# Sequence edits in a minibinder against a nucleotide kinase

The target is a nucleotide kinase from unclassified Ignavibacteria, possibly a single domain of the protein.

Target sequence: MNSVILYTGEKGVGKSTYLQELFLLKPNVCGILQPRIKGIKFLVDIESAEKRRLELDSNSPMENVITIGDYLFSRDTFLWGTQKLTEAIMRANGLLIIDELGPLELSGAGLEPLLSEIITKSIVQKKNLLLVVRPTLIQQVIAIYGLPSPLIVWYGEKIPVESAC

Starting binder sequence: VTKEEIERLLEEFLESKMEAHAKGDAEDRAILDRGWDVGFKIMAVPPPKAEDHYEELKSLVDRFRERMRRRQ

Backbone model:
């Protein structure tokens, strides 16, 4: 099956936690999750369960900091996540999850500039994609990344990647 | 070739892609774009069987790095 799913829901509803419960270390699933752990954002590699702190405090070295509004994010952690995604797309089969495509990526930061290439190569390689996107950004994400006929799935709905029961 | 050597080369490839986006020309980007297909071939076989493809990707990365070095 070759599908693109946009998994969406309101901020803070628990999307990343739910995806972690469903897919962390699951066979034939790879990618990056972005959960909050004790209120702090992390990136988590699905295949290894390895995690890196994404959200930094004000005492962090400024050369490693990406600032968006009042939030400070780790440049090194984004690079780590990008490398995990690059390794993941080079493997055959399965589901690739990218959590989340947000304002940073839409402005060319965060997981960009390579995220565009990663998504394009995943589509060409006929991977099944699940992309986490806030409701207000869905149309921009579809347009910017050229997504073919994506299925929009809201938090609370069944994710159609395998039979659940 | 070992799994660890492949992982290190993929890191170098990623870093080179980032640099090519930031300050490369169209030929630099074309060199590294071929690296995606070679990378798929590396990952399609066990590491001991990936030697030829590993050397091919390394050659692409080295070629890019030499081009960047010449511009400094």
């Amino acid at each position: 099956m070759n599908s693109v799913i946009l998994y969406t829901g309101e901020k803070g509803v628990g999307k990343s936690t739910y995806l972690q419960e469903l897919f962390l270390l699951k066979p034939n699933v790879c990618g990056i999750l972005q959960p909050r752990i004790k209120g702090i954002k992390f990136l988590v590699d699905i295949e290894s369960a390895e995690k890196r702190r994404l959200e930094l405090d004000s005492n962090s070295p400024m050369e490693n900091v990406i600032t968006i509004g009042d939030y400070l994010f780790s440049r090194d952690t984004f690079l780590w996540g990008t490398q995990k995604l690059t390794e993941a797309i080079m493997r055959a089969n399965g589901l690739l999850i990218i959590d989340e495509l947000g304002p940073l990526e839409l402005s060319g930061a965060g997981l960009e500039p390579l995220l565009s290439e990663i998504i394009t190569k995943s589509i060409v390689q006929k991977k099944n994609l699940l992309l986490v996107v806030r409701p207000t950004l869905i149309q921009q994400v579809i347009a910017i990344y050229g997504l073919p006929s994506p299925l929009i799935v809201w938090y609370g709905e069944k994710i159609p990647v395998e039979s659940a029961c | 070739v070992t799994k660890e050597e492949i992982e290190r080369l993929l890191e170098e490839f990623l870093e080179s892609k980032m640099e090519a986006h930031a300050k490369g020309d169209a030929e630099d980007r074309a060199i590294l774009d071929r690296g995606w297909d070679v990378g798929f071939k590396i990952m399609a076989v066990p590491p001991p069987k990936a030697e030829d493809h590993y050397e091919e990707l390394k050659s692409l990365v080295d070629r890019f790095r030499e081009r960047m070095r010449r511009r400094q």

All structures and effects of edits described here come from computational predictions, not measurements.

## Trial 1: W36->D

With W36->D applied to the binder's second helix, predicted binding falls below that of the starting design, our first reference. The tryptophan lies against target T86, I89, M90, E117 and K121, and hydrogen-bonds to E117. The aspartate variant cannot be placed reliably. A small acid probably leaves this largely nonpolar patch uncovered and may repel E117, so W36 stays.

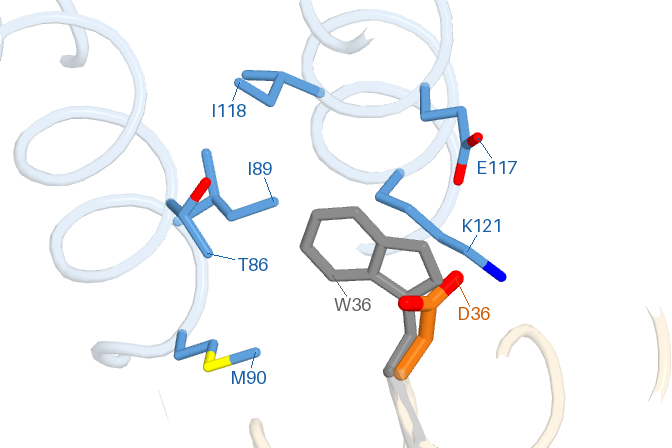
W36->D laid onto the reference pose, with the old side chain gray, the new one orange, and target T86, I89, M90, E117, I118 and K121 blue. These views use one predicted model apiece and draw its polar contacts as dashes; the text goes by what most predictions agree on, which may be fewer bonds.

## Trial 2: K17->F

K17->F, in the binder's first helix, hurts predicted binding. Lysine does two jobs here: its carbon chain rests on target L114, and its charged tip forms a salt bridge with target E117. Phenylalanine could supply nonpolar contact but has no charge, which may be why the model finds no dependable arrangement for it. The reference keeps K17.

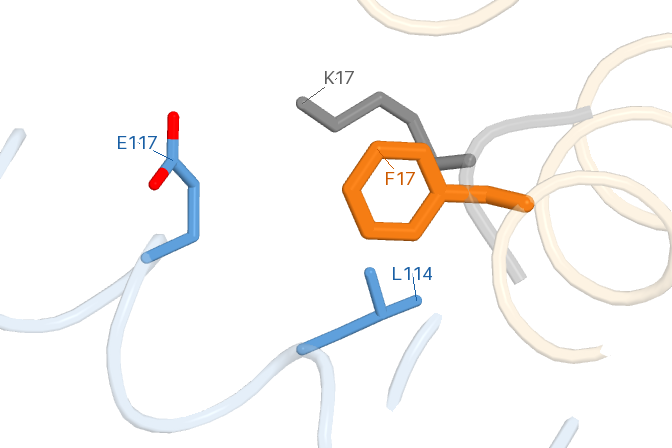
K17->F beside target L114 and E117.

## Trial 3: L14->V

For L14->V, the computed consequence is a large gain in binding. On the first helix, leucine touches target Q83 and L114. Valine keeps both and adds target T86, despite being smaller. A shorter side chain may let the helix settle more snugly against the target. This variant becomes the reference.

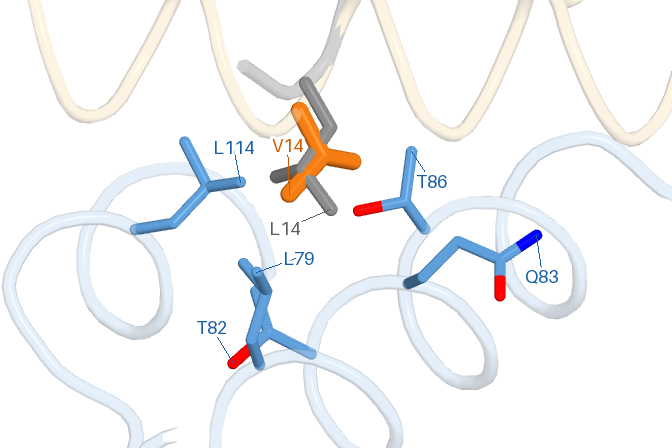
L14->V among target L79, T82, Q83, T86 and L114.

## Trial 4: M18->I

M18->I is expected to strengthen the complex. One helical turn beyond binder V14, methionine contacts target P113, whereas isoleucine only grazes target L79 and L114. These contacts do not explain the gain, although a compact, less flexible hydrophobic residue may be easier to accommodate. I18 is carried forward.

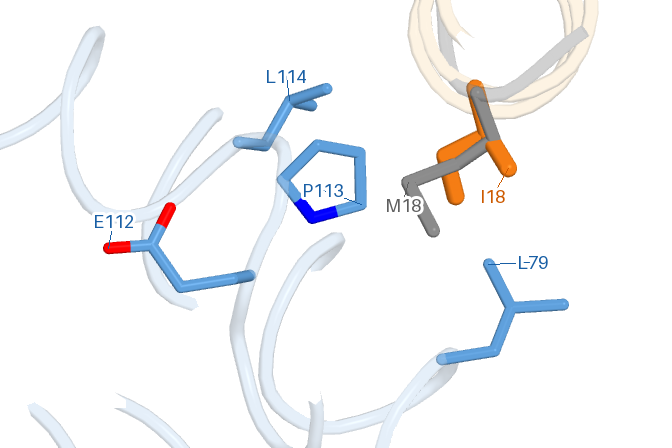
M18->I near target L79, E112, P113 and L114.

## Trial 5: V14->L

The modelled interface after V14->L is far less stable. Valine sits against target Q83, T86 and L114, and restoring leucine leaves the binder's placement uncertain. This agrees with trial 3, now with isoleucine at binder position 18, and suggests that the site has little room for the longer side chain. V14 stays.

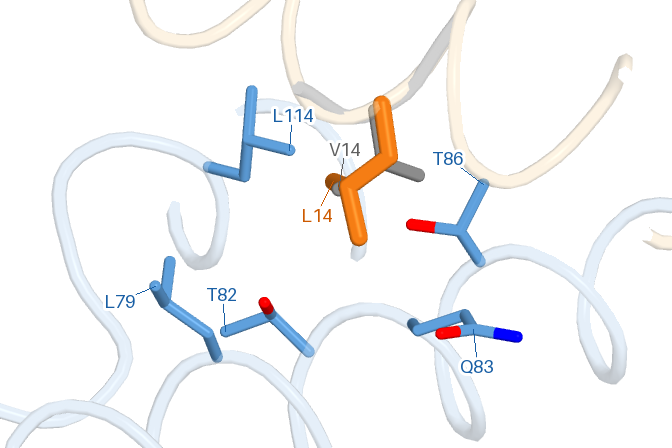
V14->L with target L79, T82, Q83, T86 and L114.

## Trial 6: F40->R and M43->F

Together, F40->R and M43->F are expected to weaken binding greatly. On the second helix, binder F40 covers target I89, M90 and Q125, while binder M43 meets target M90 and R91. The variant yields no trustworthy pose. Putting a charge against a hydrophobic patch is a plausible cause, but the effects of the two edits cannot be separated. Neither is kept.

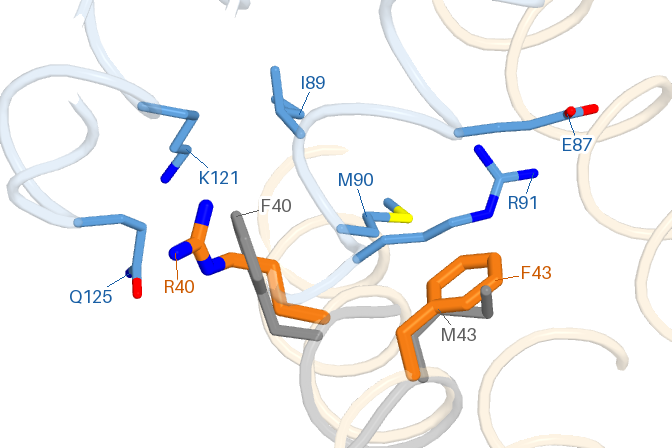
F40->R and M43->F laid onto the reference pose, with target E87, I89, M90, R91, K121 and Q125.

## Trial 7: K17->H

With K17->H applied, binding is predicted to be reduced. Histidine still touches target L114 but loses lysine's packing and salt bridge with target E117. It is shorter and mostly uncharged near neutral pH. Read alongside trial 2, this suggests that the position needs a positive charge with enough reach. K17 remains.

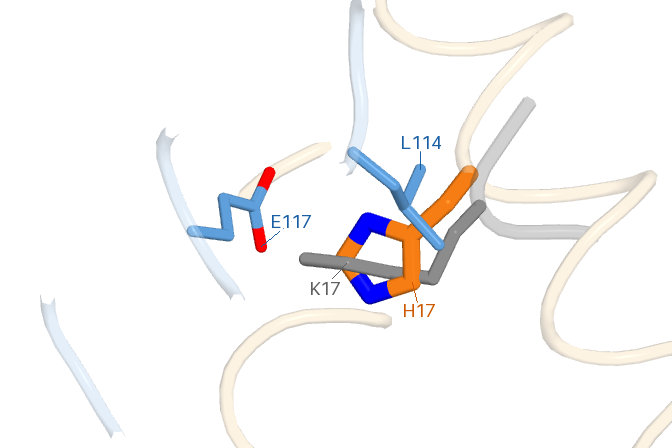
K17->H next to target L114 and E117.

## Trial 8: W36->D and M43->F

Combining W36->D with M43->F hurts predicted binding badly. In the reference, binder W36 spans target T86, I89, M90, E117 and K121, and binder M43 touches target M90 and R91. The variant cannot be positioned with confidence. Trial 1 makes the lost tryptophan a likely contributor, but it used a different reference, so the share due to M43->F is unknown. Both edits are dropped.

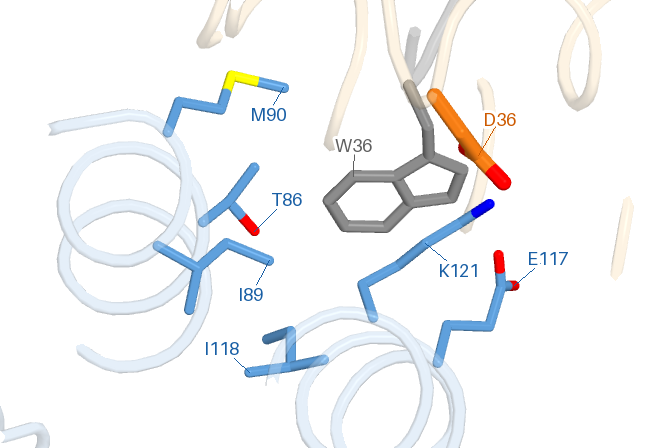
W36->D laid onto the reference pose, among target T86, I89, M90, E117, I118 and K121.

## Trial 9: E11->R

For E11->R, the computed result is little difference in binding. This first-helix glutamate touches target Q83 and lies near the similarly charged target E87. Arginine removes that pairing, keeps Q83 and reaches target L79. Elsewhere, the backbone of binder E7 gains a hydrogen bond to target Q83, and binder V14 picks up target T82. The contacts look better without bringing a clear benefit, and the reference is unchanged.

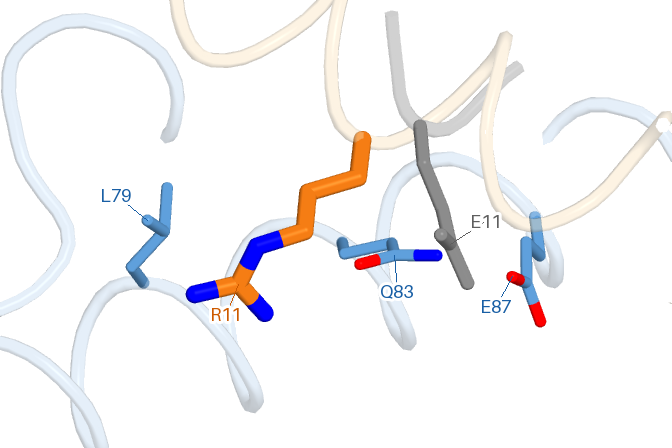
E11->R near target L79, Q83 and E87.

## Trial 10: E11->R and M43->Y

E11->R with M43->Y is expected to strengthen the complex. Binder R11 keeps the contact with target Q83 and removes a negative charge near target E87. Tyrosine rests on target M90 and R91, as methionine did.

Since E11->R alone makes little difference on the same reference, the gain probably comes from tyrosine, at least in the presence of R11. Its ring may offer a broader packing surface, with a hydroxyl that tolerates water. Both edits enter the reference.

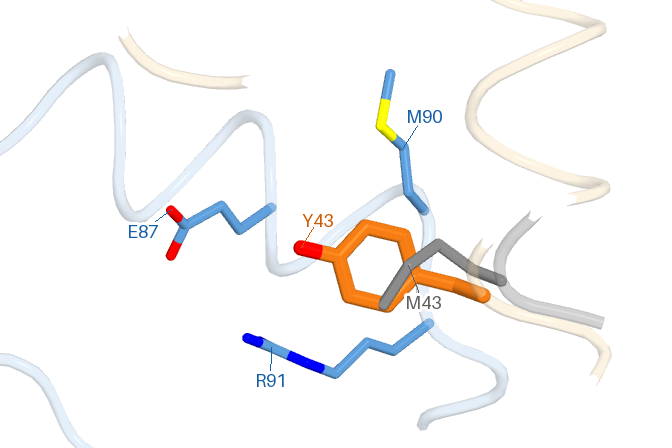
M43->Y beside target E87, M90 and R91.

## Trial 11: I18->F

The interface after I18->F is predicted to be less stable. In the current reference, isoleucine contacts target P113. Phenylalanine also reaches target L79, T82, E112 and L114, but binder F13 loses touch with target M90. The bulky ring may shift the first helix, so that extra local contact costs a good fit elsewhere. I18 stays.

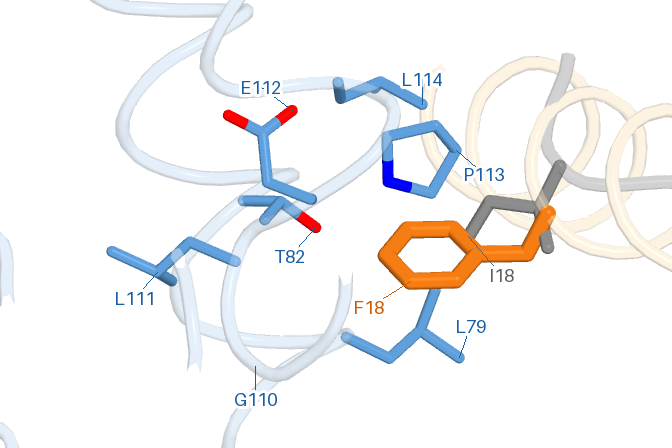
I18->F among target L79, T82, G110, L111, E112, P113 and L114.

## Trial 12: I18->K

I18->K is expected to weaken binding sharply. Isoleucine offers a nonpolar surface to target P113, while the lysine variant has no reliable bound arrangement. With target L79 and L114 nearby, lysine would probably have to shed water without a good charge partner in return. The edit is not kept.

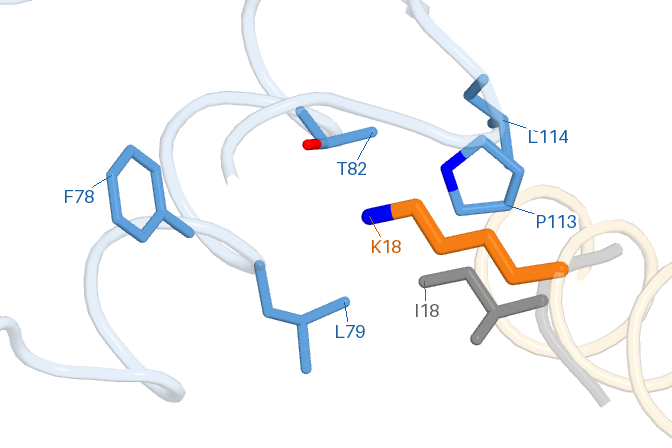
I18->K laid onto the reference pose, with target F78, L79, T82, P113 and L114.

## Trial 13: L10->F and Y43->Q

With L10->F and Y43->Q applied, predicted binding is reduced. On the first helix, phenylalanine touches target E87 and M90, just as leucine does. On the second, glutamine keeps target M90 and hydrogen-bonds to the backbone of E87, but gives up target R91. Binder F40 also loses target I89. Poorer packing along the second helix may outweigh the new bond, though either edit could be responsible. Neither is carried forward.

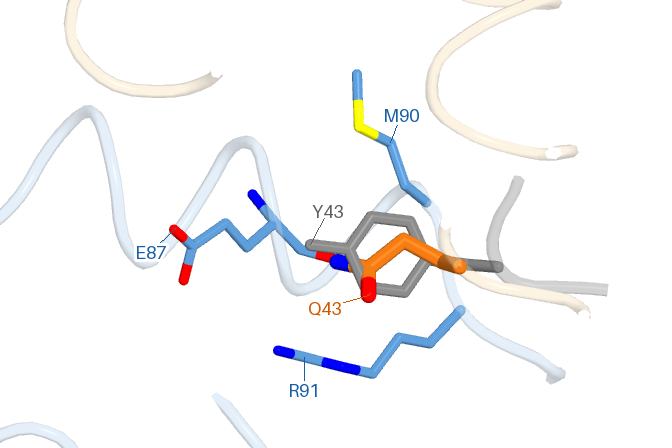
Y43->Q with target E87, M90 and R91.

## Trial 14: E7->S

E7->S, early in the first helix, helps predicted binding. Glutamate puts a negative charge close to target E87. Serine preserves the backbone hydrogen bond to target Q83 and adds side-chain hydrogen bonds to Q83 and E87. Exchanging repulsion for short polar contacts probably explains the gain, even though binder F13 loses its contact with target M90. S7 joins the reference.

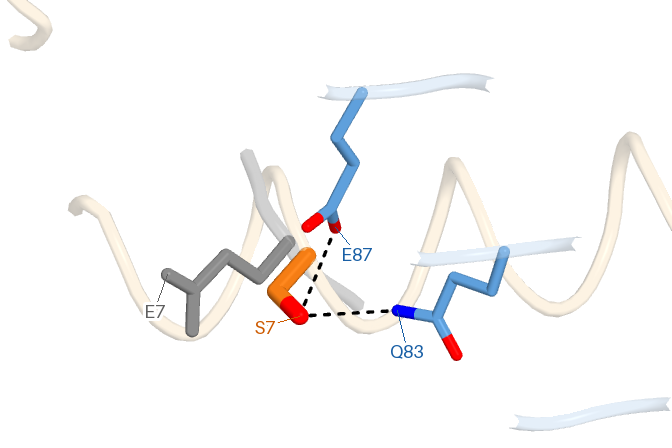
E7->S beside target Q83 and E87.

## Trial 15: S7->R

For S7->R, the computed consequence is a loss of binding strength. Arginine retains the backbone bond to target Q83 and forms a salt bridge with target E87. However, it gives up serine's side-chain hydrogen bonds and approaches the positive target K84. These costs appear to exceed the value of the salt bridge, and S7 stays.

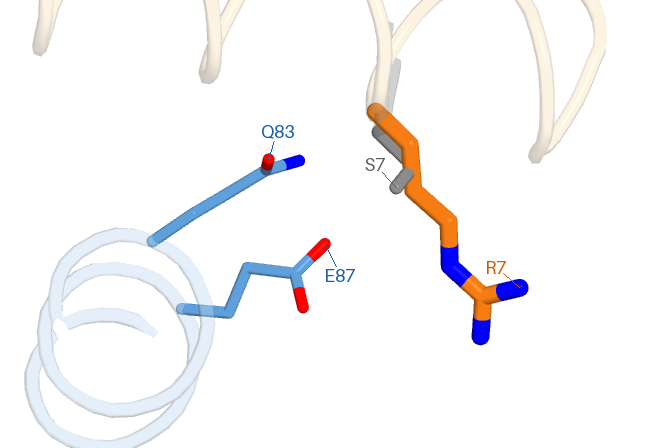
S7->R near target Q83 and E87.

## Trial 16: R11->M and E15->Y

R11->M with E15->Y is expected to weaken the complex. Both sit on the first helix. Methionine keeps arginine's contact with target Q83 but loses target L79, while tyrosine touches L79 as glutamate does. The contacts explain little here and cannot assign the loss to either edit. The reference retains R11 and E15.

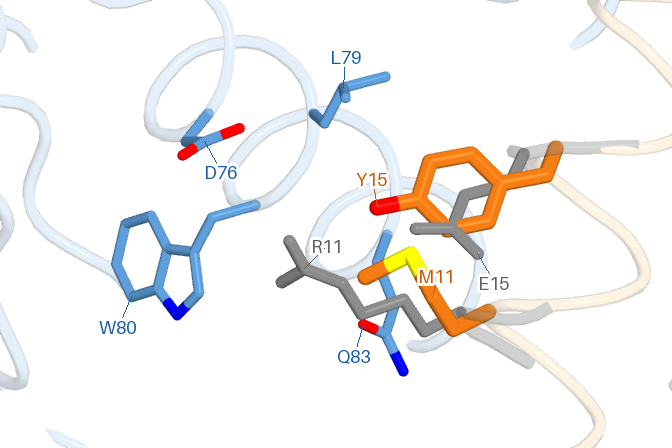
R11->M and E15->Y with target D76, L79, W80 and Q83.

## Trial 17: I18->K

The modelled interface after I18->K, now in a binder carrying S7, is far less stable. Isoleucine rests on target P113, and the lysine variant again cannot be placed convincingly. The hydrogen bonds made by binder S7 apparently cannot make up for a charge at this nonpolar site. I18 is retained.

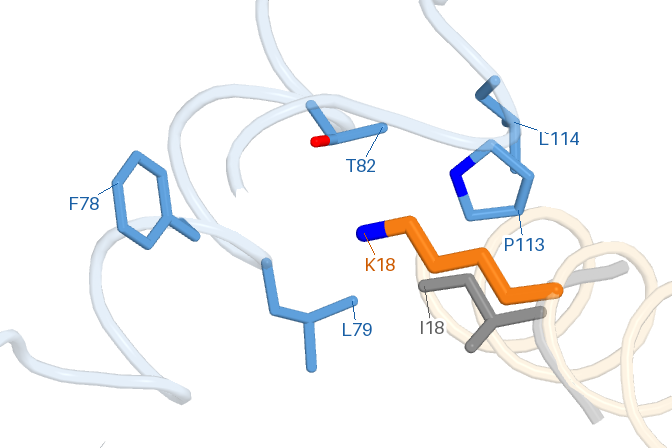
I18->K overlaid on the reference pose, near target F78, L79, T82, P113 and L114.

## Trial 18: S7->N

S7->N is expected to weaken binding. The backbone bond to target Q83 survives, and binder L10 gains contact with target T86, but serine's side-chain bonds to target Q83 and E87 disappear. Asparagine is also polar, yet its longer amide probably lacks the geometry to reproduce them. S7 stays.

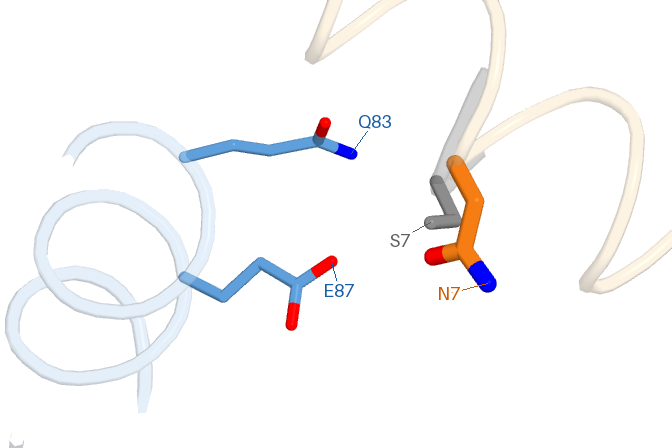
S7->N next to target Q83 and E87.

## The best design and what the predictions favor

The best design is the variant from trial 14, carrying E7->S, E11->R, L14->V, M18->I and M43->Y. Its interface is modelled with confidence, and it is predicted to bind far better than the starting design.

Final binder sequence: VTKEEISRLLREFVESKIEAHAKGDAEDRAILDRGWDVGFKIYAVPPPKAEDHYEELKSLVDRFRERMRRRQ

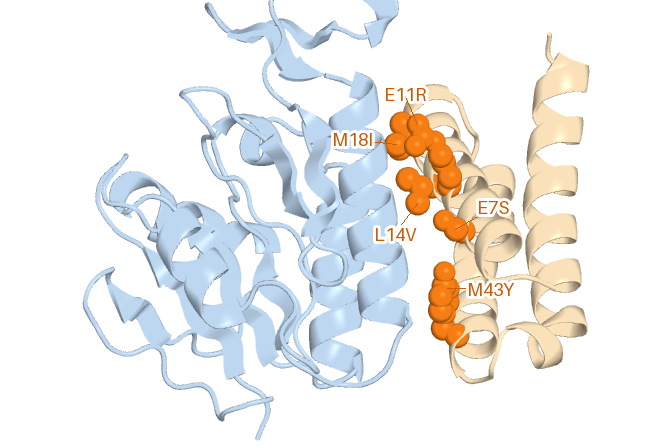
The whole final complex, with the target pale blue, the binder pale orange and the side chains that differ from the start as orange spheres.

On the binder's first helix, the predictions favor compact hydrophobic residues facing the region around target P113 and L114. Valine is strongly preferred to leucine at position 14, and isoleucine to methionine, phenylalanine and especially lysine at 18. The polar sites appear to depend on reach: a short serine at 7 bonds to target Q83 and E87, and a long lysine at 17 pairs with target E117. Arginine at 11 is tolerated, with no clear benefit alone.

On the second helix, the predictions favor aromatic residues around target M90. Binder W36 combines broad packing with a hydrogen bond to target E117, and binder Y43 extends the coverage to target R91. Binder F40 lies between them, although no trial isolates its contribution.

The changes to avoid are extra bulk at binder positions 14 and 18, lysine at 18, aspartate at 36, loss of the positive charge at 17, and longer side chains at 7. Added contacts or a new salt bridge do not by themselves improve predicted binding; the side chain also has to suit the space and the neighboring charges.